The target is a YciI family protein from Nocardia. The site combines a loop, the helical stretch that follows it, and a separate strand leading into a second loop.

Target sequence: MAYFVLKFVPHRPDFPADLSAAESSVMNEHFAYWQKCLQDRIAVVYGPVGDPGGVWGLAVVEVGTLADAHALRDRDPVVVGDLGVTEVYPMLNALVR

Starting antibody Fv: VH: EVKLLESGPGLVQPSQTLSLTCTVSGFSITKRKVSWVRQPPGKGLEWIAAIYGPEDIDYNSALKSRLSINRDTSKSQVFLKMNSLQTEDTAIYFCTRAGSSAVLAYWGPGTMVTVSS VL: DIQMTQSPPSLSASLGDKVTITCQASQDVFALLAWYQQKPGKAPRQLIRYIFMLDLGTPSRFSGSGSGRDFSFSISNVASEDIASYYCLQYQQPTTFGAGTKLEIK

Co-folded model of the target and the binder:
């Protein structure tokens, strides 16, 4: 098992202050998706990051391979709905509680 | 540079339909979410509706049955209709736009609507 | 719609006091929570976004906290320019305001 960072970067800088109704629906599915990942102990932590340059989404996951991390990215409703791009990075070392 | 200006009838009678126009400049309404917010005199803010596109419309559910929102992108205008007016609908009506760090960043000066017999 | 229960409806404070306003959401708002200030006769202004993140130009005596459904907004060292009404706003769709809190200075 290895740890990976998933970084969701929205397409536009005003996101999520300017959410449409359709995008808000996708965001609700996205929250549910990651709550399930937390319950299943796939995700270690999930949440938005208050970067002054624009909010982005963080998930840290524990899975077997990089391909498994890519599969989690590809099923994320914000990726399916094209609200942004999710970057995936292996953690070179992880200390967890 | 970003400006929003509300216009409306001022005084209307109960049971009539309110028609409000928000005329904007400095941005394209096809690329930005525009919202309506009202405030009865001496009372709090109430979000009413927003439009981002033809299928991206959202309403306050308590008011939804009486509301419609649309736009004319060629005139840079957003329209709000509210049917079956009552005296409780007396308020200042604002149109607003989101900004990069604020949900309701740009505000018009508001237009007062008085619903009275 | 997500209901925002804000309290108290009004506060009276002396200069230099600390005051706290609360909002409770009917369901999780996933950090999409802001605090607005409205001075008499003016348009509202956002002070805080994402529960606790101060907007540019917001004095450091303002703060926000909370998570999930329960949120607090505090003013430390209350000043005369803080006379205003304060609103929480959740900005999932549809967006909803709290009922507001009027702050008066003794």
């Amino acid at each position: 098992m290895a740890y990976f960072v998933l970084k969701f970067v929205p397409h536009r800088p005003d996101f999520p202050a300017d959410l449409s109704a359709a995008e808000s629906s996708v965001m609700n599915e996205h929250f549910a998706y990651w709550q399930k990942c937390l319950q299943d102990r796939i995700a270690v932590v999930y949440g938005p990051v208050g970067d002054p340059g624009g909010v982005w989404g963080l998930a840290v996951v524990e899975v077997g391979t990089l391909a498994d991390a890519h599969a989690l990215r590809d099923r994320d409703p914000v990726v399916v709905g094209d609200l942004g791009v999710t970057e995936v990075y292996p953690m070179l070392n992880a200390l967890v509680r | 540079e970003v400006k929003l200006l509300e216009s409306g009838p001022g005084l209307v009678q109960p049971s009539q339909t309110l028609s409000l126009t928000c005329t904007v400049s400095g941005f394209s309404i096809t690329k930005r979410k525009v919202s309506w917010v009202r405030q009865p005199p001496g009372k709090g803010l109430e979000w009413i509706a927003a439009i981002y596109g033809p299928e991206d419309i959202d309403y306050n559910s308590a008011l939804k049955s009486r509301l419609s929102i649309n736009r004319d992108t060629s005139k840079s205008q957003v329209f709000l209709k509210m049917n079956s007016l009552q005296t409780e609908d007396t308020a200042i009506y604002f149109c607003t736009r989101a900004g990069s760090s604020a949900v309701l960043a740009y505000w018009g000066p508001g237009t007062m609507v008085t619903v009275s017999s | 719609d997500i209901q925002m229960t804000q309290s108290p409806p009004s506060l009276s404070a002396s200069l230099g006091d600390k005051v706290t306003i609360t909002c409770q959401a009917s369901q999780d708002v996933f950090a999409l929570l802001a605090w607005y200030q409205q001075k008499p006769g003016k348009a509202p202004r956002q002070l805080i976004r994402y529960i606790f993140m101060l907007d540019l130009g917001t004095p450091s005596r303002f703060s926000g906290s909370g998570s999930g459904r329960d949120f607090s907004f505090s003013i430390s060292n209350v000043a005369s320019e803080d006379i205003a009404s304060y609103y929480c706003l959740q900005y999932q769709q549809p967006t909803t305001f709290g009922a507001g809190t009027k702050l008066e200075i003794k």

Binder residues are marked HC (heavy chain) or LC (light chain) and numbered sequentially along each chain; unmarked residues belong to the target. Every structure and binding outcome here comes from computation rather than experiment.

At the start, the HC loops lie along R12 to A21, while the LC loops meet the helical stretch from P16 to F31 and reach G50 and V55. Each trial alters the working design, meaning the best so far.

## Trial 1: HC A102G

Problem: HC A102, in CDR-H3, only grazes A17. What does removing its methyl group do?

Solution: Predicted binding is far weaker, and no reliable pose emerges. So faint a contact hardly explains this; glycine may make the loop too flexible.

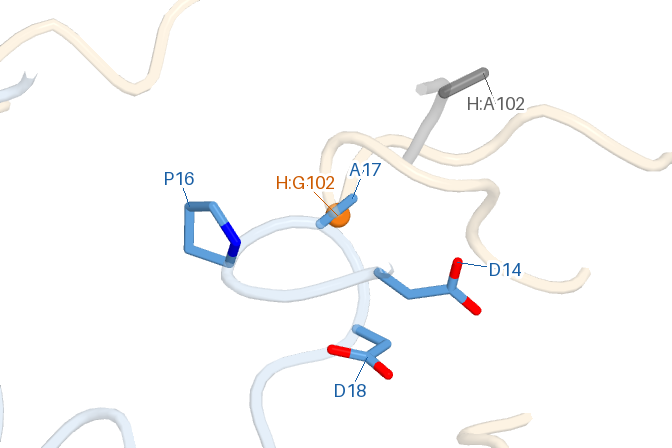
HC A102G overlaid on the earlier pose, with the old side chain gray, the new one orange, and target D14, P16, A17 and D18 blue. Here and below, any dashes link polar atoms that lie close in one sampled model; the text follows the consensus of the predictions, so the two can differ.

## Trial 2: LC Q92F

Problem: LC Q92, in CDR-L3, brushes S24, N28 and F31. How does an aromatic ring fare there?

Solution: The swap is predicted to be beneficial and enters the working design. The ring rests against M27, N28 and F31, probably covering this partly nonpolar helix face better than glutamine, although HC V103 loses its packing against A17.

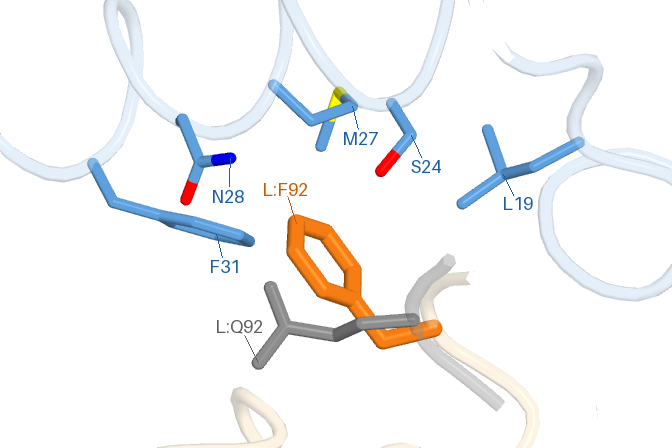
LC Q92F beside target M27, N28 and F31.

## Trial 3: LC F30L

Problem: LC F30, in CDR-L1, lies against target F31. What happens with leucine, nonpolar but ringless?

Solution: Predicted binding is weaker, so phenylalanine stays. Leucine still meets target F31, but LC F92 no longer does, suggesting that the larger ring helps organize an aromatic cluster.

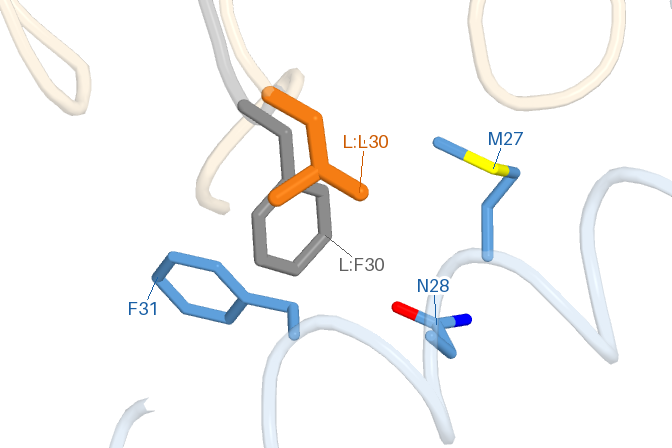
LC F30L with target M27, N28 and F31.

## Trial 4: LC F92H

Problem: LC F92 covers M27, N28 and F31. How does histidine's polar ring compare?

Solution: It is predicted to be deleterious and is dropped. Histidine keeps target F31, hydrogen-bonds to N28 and makes a backbone hydrogen bond with S24, but loses M27. Nonpolar coverage seems worth more here than those bonds.

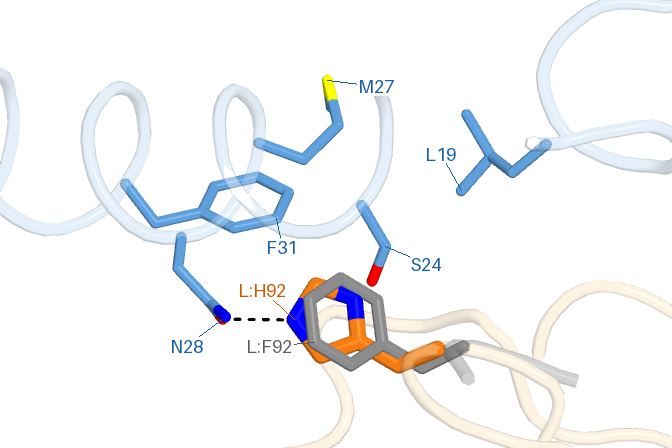
LC F92H near target S24, M27, N28 and F31.

## Trial 5: HC K33V and LC F92D

Problem: HC K33, in CDR-H1, leans on D18 and hydrogen-bonds to the L19 backbone, while LC F92 covers M27, N28 and F31. What follows from valine and aspartate, respectively?

Solution: The pair is predicted to be strongly deleterious, leaving no dependable pose. Valine cannot make lysine's side-chain bond, and aspartate brings charge to a greasy patch; either could be responsible.

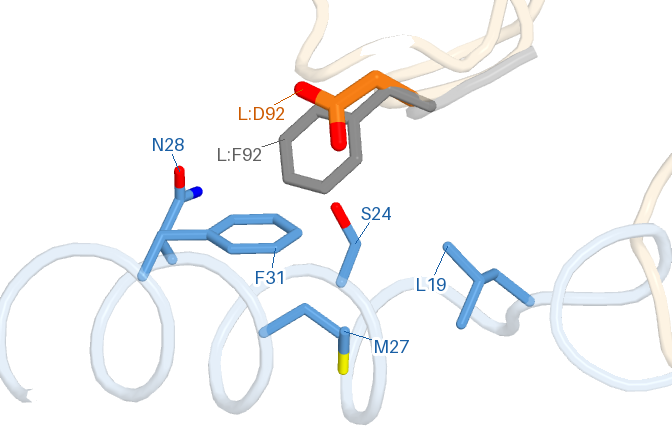
LC F92D overlaid on the earlier pose near target M27, N28 and F31.

## Trial 6: HC S101N and LC Q93H

Problem: HC S101, in CDR-H3, has no lasting target contact, and LC Q93, in CDR-L3, sits against S24. What do asparagine and histidine do in their places?

Solution: Predicted binding is stronger, and both swaps are kept. LC H93 spans A21 and S24, HC V103 regains A17, and HC N101 finds no stable partner. The ring may fit the helix better, but neither swap is tested alone.

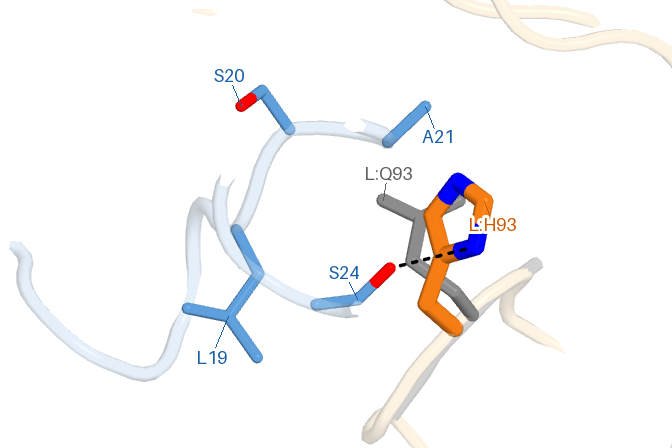
LC Q93H beside target A21 and S24.

## Trial 7: HC D58Y

Problem: HC D58, in CDR-H2, skims L19, S20 and A21. What comes of a bulky tyrosine here?

Solution: Predicted binding weakens, and aspartate stays. Tyrosine merely brushes S20 and A21, while HC Y52 loses packing with R12, HC S100 its bond to D14, and LC Y91 its packing with A17. The bulk may shift neighboring loops.

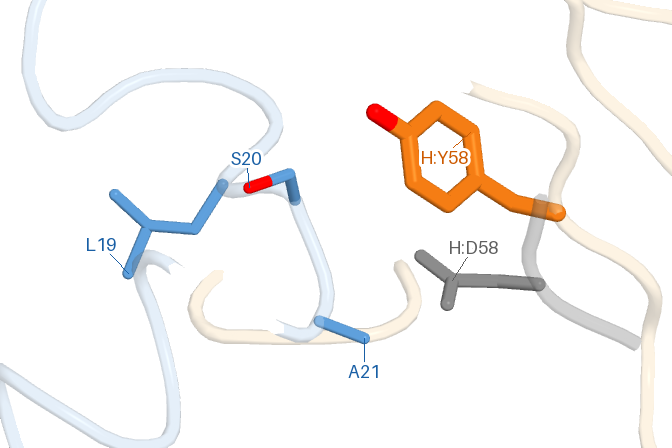
HC D58Y near target L19, S20 and A21.

## Trial 8: LC D28L and LC Y50S

Problem: LC D28, in CDR-L1, makes no persistent contact; LC Y50, in CDR-L2, rests on P16 and V55. What if they become leucine and serine?

Solution: Together they are predicted to be deleterious and are discarded. Leucine stays unengaged and serine only grazes V55. LC Y91 gains P16, but CDR-H3 loses contacts with D14 and A17. Those losses may matter, though neither swap can be singled out.

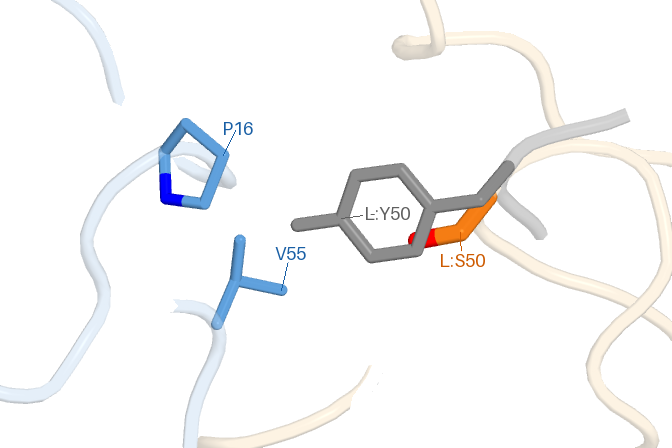
LC Y50S with target P16 and V55.

## Trial 9: LC L32E

Problem: LC L32, in CDR-L1, now lightly touches P16 and L19. How is glutamate received?

Solution: Predicted binding is far weaker, with no trustworthy pose, so leucine remains. Burying a charge beside these nonpolar residues is probably costly.

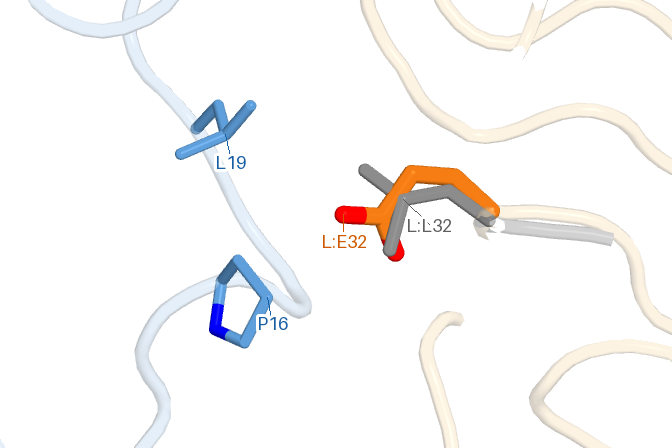
LC L32E near target P16 and L19.

## Trial 10: LC A31F

Problem: LC A31, also in CDR-L1, has no regular partner on the target. What does a much larger phenylalanine do?

Solution: Predicted to be beneficial, this swap joins the working design. The ring reaches target P16, P48 and V55, apparently filling a nonpolar space beyond alanine's reach.

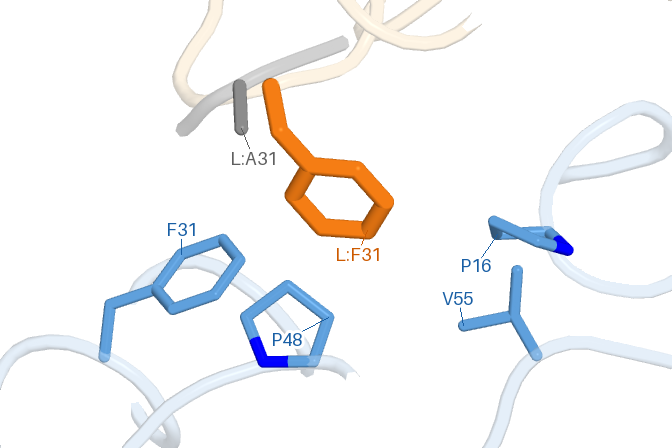
LC A31F among target P16, F31, P48 and V55.

## Trial 11: LC L32R

Problem: LC L32 now sits against P16. What about a positive charge here?

Solution: Arginine is predicted to be strongly deleterious and yields no reliable pose. Since both charges fare badly, the position probably needs a modest nonpolar side chain.

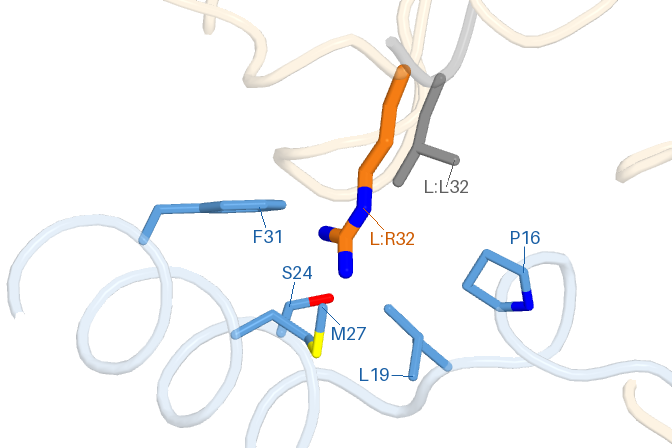
LC L32R with target P16, L19, M27 and F31.

## Trial 12: HC S100I and HC V103P

Problem: In CDR-H3, HC S100 makes a backbone hydrogen bond with D14, and HC V103 rests on A17. How do isoleucine and proline compare?

Solution: Predicted binding is stronger, and both are carried forward. Isoleucine keeps the bond and adds packing against P13, while proline only skims A17. HC N101 now bonds to the P52 backbone, and LC Y50 leaves P16. Added packing, a stiffer loop or both could explain the gain.

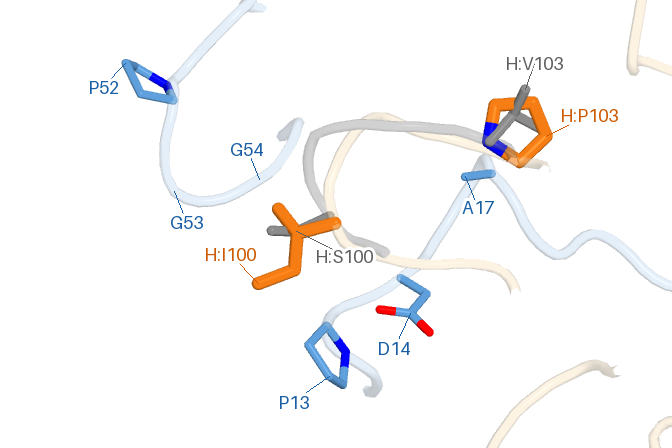
HC S100I and HC V103P near target P13, D14, A17 and P52.

## Trial 13: LC T95Y

Problem: LC T95, in CDR-L3, lacks a stable contact. What difference does tyrosine's longer reach make?

Solution: The swap is predicted to be neutral and is not kept. Tyrosine hydrogen-bonds to the A17 backbone, while LC F92 gains L19 but loses a backbone bond with S24. These changes may cancel.

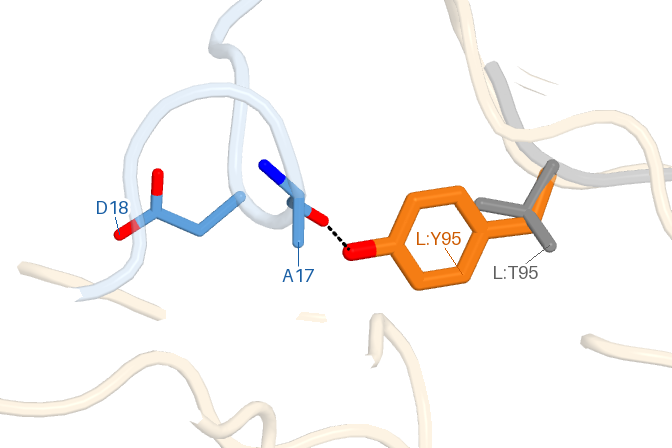
LC T95Y beside target A17 and D18.

## Trial 14: HC R32Y and LC R49E

Problem: HC R32, in CDR-H1, forms a salt bridge with D14, and framework LC R49 brushes P52. What happens when they become tyrosine and glutamate?

Solution: Predicted binding is essentially unchanged, so both arginines stay. Tyrosine lies against D14 and glutamate has no lasting contact; LC Y50 regains P16 as LC F31 loses V55. Packing may stand in for the salt bridge.

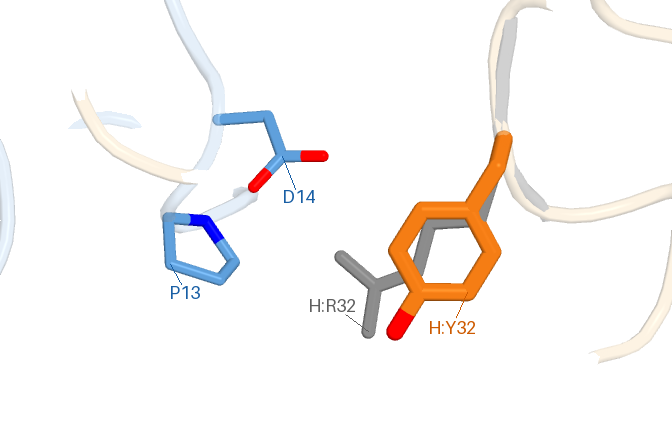
HC R32Y with target P13 and D14.

## Trial 15: HC P103D and LC Y50F

Problem: HC P103 skims A17, and LC Y50 rests on V55. What results from making the first acidic and removing the second's hydroxyl?

Solution: The pair is predicted to be deleterious and is set aside. Aspartate grazes A17 and D18, and phenylalanine covers P16 and V55. CDR-L3 gains L19 and S20, but HC N101 loses its P52 bond and LC F31 loses V55. Repulsion from D18 is a plausible cause, though not isolated.

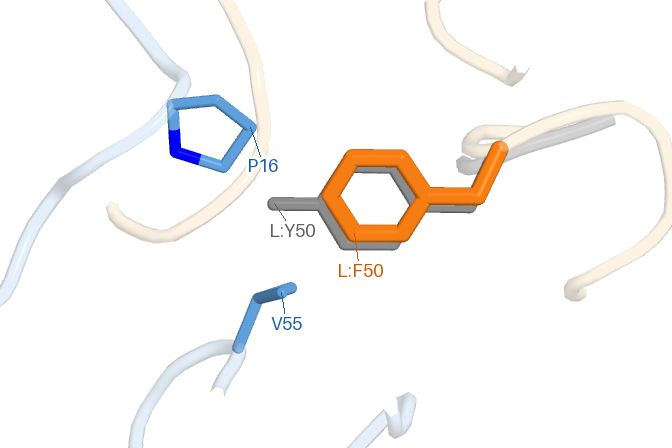
LC Y50F beside target P16 and V55.

## Trial 16: LC Y50D

Problem: LC Y50 still contacts V55. What does aspartate do as the only swap?

Solution: It is predicted to be neutral, and tyrosine stays. Aspartate scarcely reaches V55, and LC M53 loses G50. The ring appears dispensable, which casts suspicion on the partner swaps in trials 8 and 15.

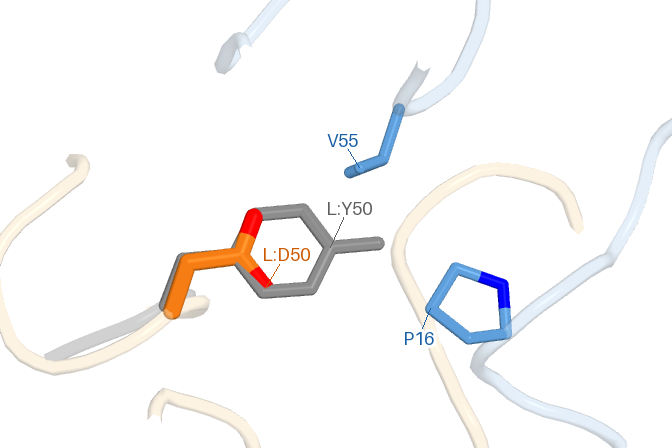
LC Y50D near target P16 and V55.

## Trial 17: HC G53T

Problem: HC G53, in CDR-H2, has no consistent target contact. What does adding a side chain do?

Solution: Predicted binding holds level, leaving the working design unchanged. Threonine also finds no partner, probably lying too far away, although LC F92 picks up L19.

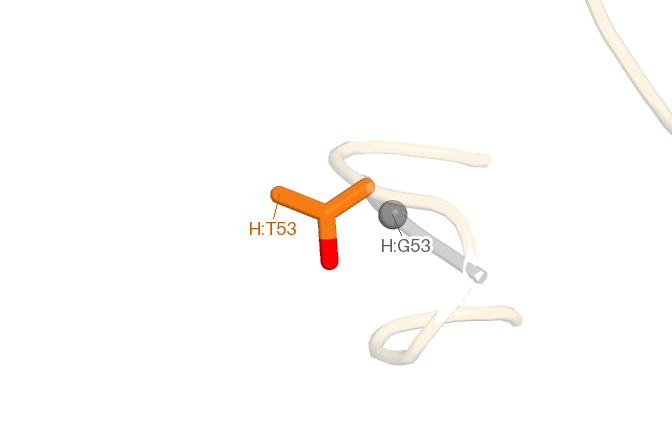
HC G53T, with no target residue close enough to draw.

## Trial 18: HC Y52D and LC R49Y

Problem: HC Y52, in CDR-H2, hydrogen-bonds to R12 and lies against R12 and D18, while LC R49 brushes P52. How do aspartate and tyrosine fare, respectively?

Solution: The pair is predicted to be neutral and is not adopted. Aspartate only grazes S20, and tyrosine P52. LC Y50 gains P16, LC F92 gains L19, and LC F31 loses V55. The contacts do not clearly explain why leaving R12 costs so little.

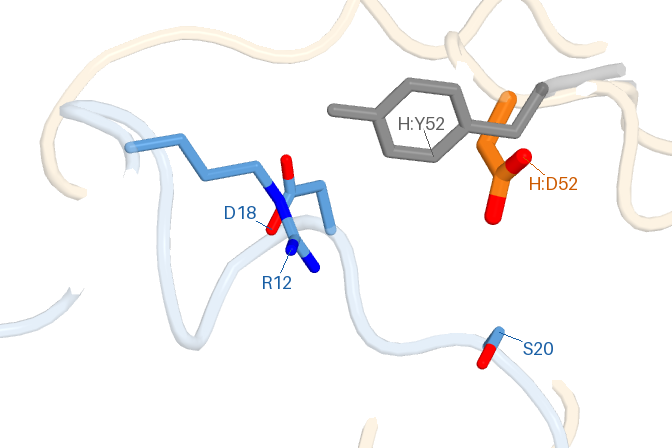
HC Y52D with target R12, D18 and S20.

## What the target wants

The best design is the one from trial 12, carrying HC S100I, S101N and V103P with LC A31F, Q92F and Q93H. Its predicted binding is far stronger than the starting design's, and its interface is modelled with confidence.

Final sequences: VH: EVKLLESGPGLVQPSQTLSLTCTVSGFSITKRKVSWVRQPPGKGLEWIAAIYGPEDIDYNSALKSRLSINRDTSKSQVFLKMNSLQTEDTAIYFCTRAGINAPLAYWGPGTMVTVSS VL: DIQMTQSPPSLSASLGDKVTITCQASQDVFFLLAWYQQKPGKAPRQLIRYIFMLDLGTPSRFSGSGSGRDFSFSISNVASEDIASYYCLQYFHPTTFGAGTKLEIK

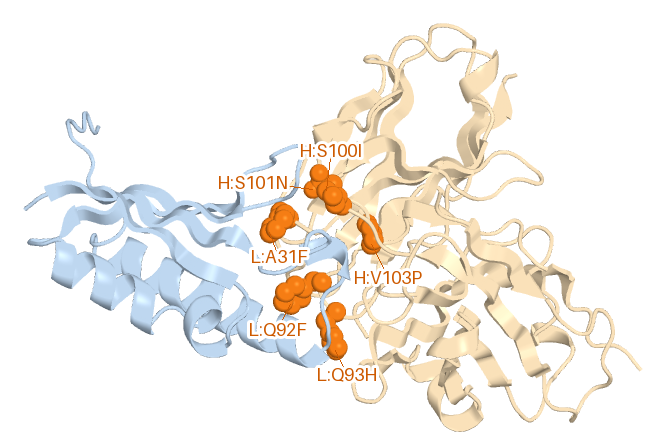
The final complex, with the target pale blue, the binder pale orange, and side chains that differ from the start as orange spheres.

The predictions most clearly favor nonpolar coverage by the light chain: phenylalanine at LC 30 against target F31, at LC 31 among P16, P48 and V55, and at LC 92 along M27 and N28, with leucine at LC 32 beside P16. They also favor LC H93 with HC N101, and HC I100 with HC P103, though only as pairs.

HC A102 and HC D58 look worth keeping despite their light contacts, as does HC K33 on less direct evidence. HC 32, HC 52 and LC 50 touch the target yet appear more tolerant. The predictions disfavor charge at LC 32, polar replacements at LC 92, leucine at LC 30, glycine at HC 102, tyrosine at HC 58 and possibly an acid at HC 103.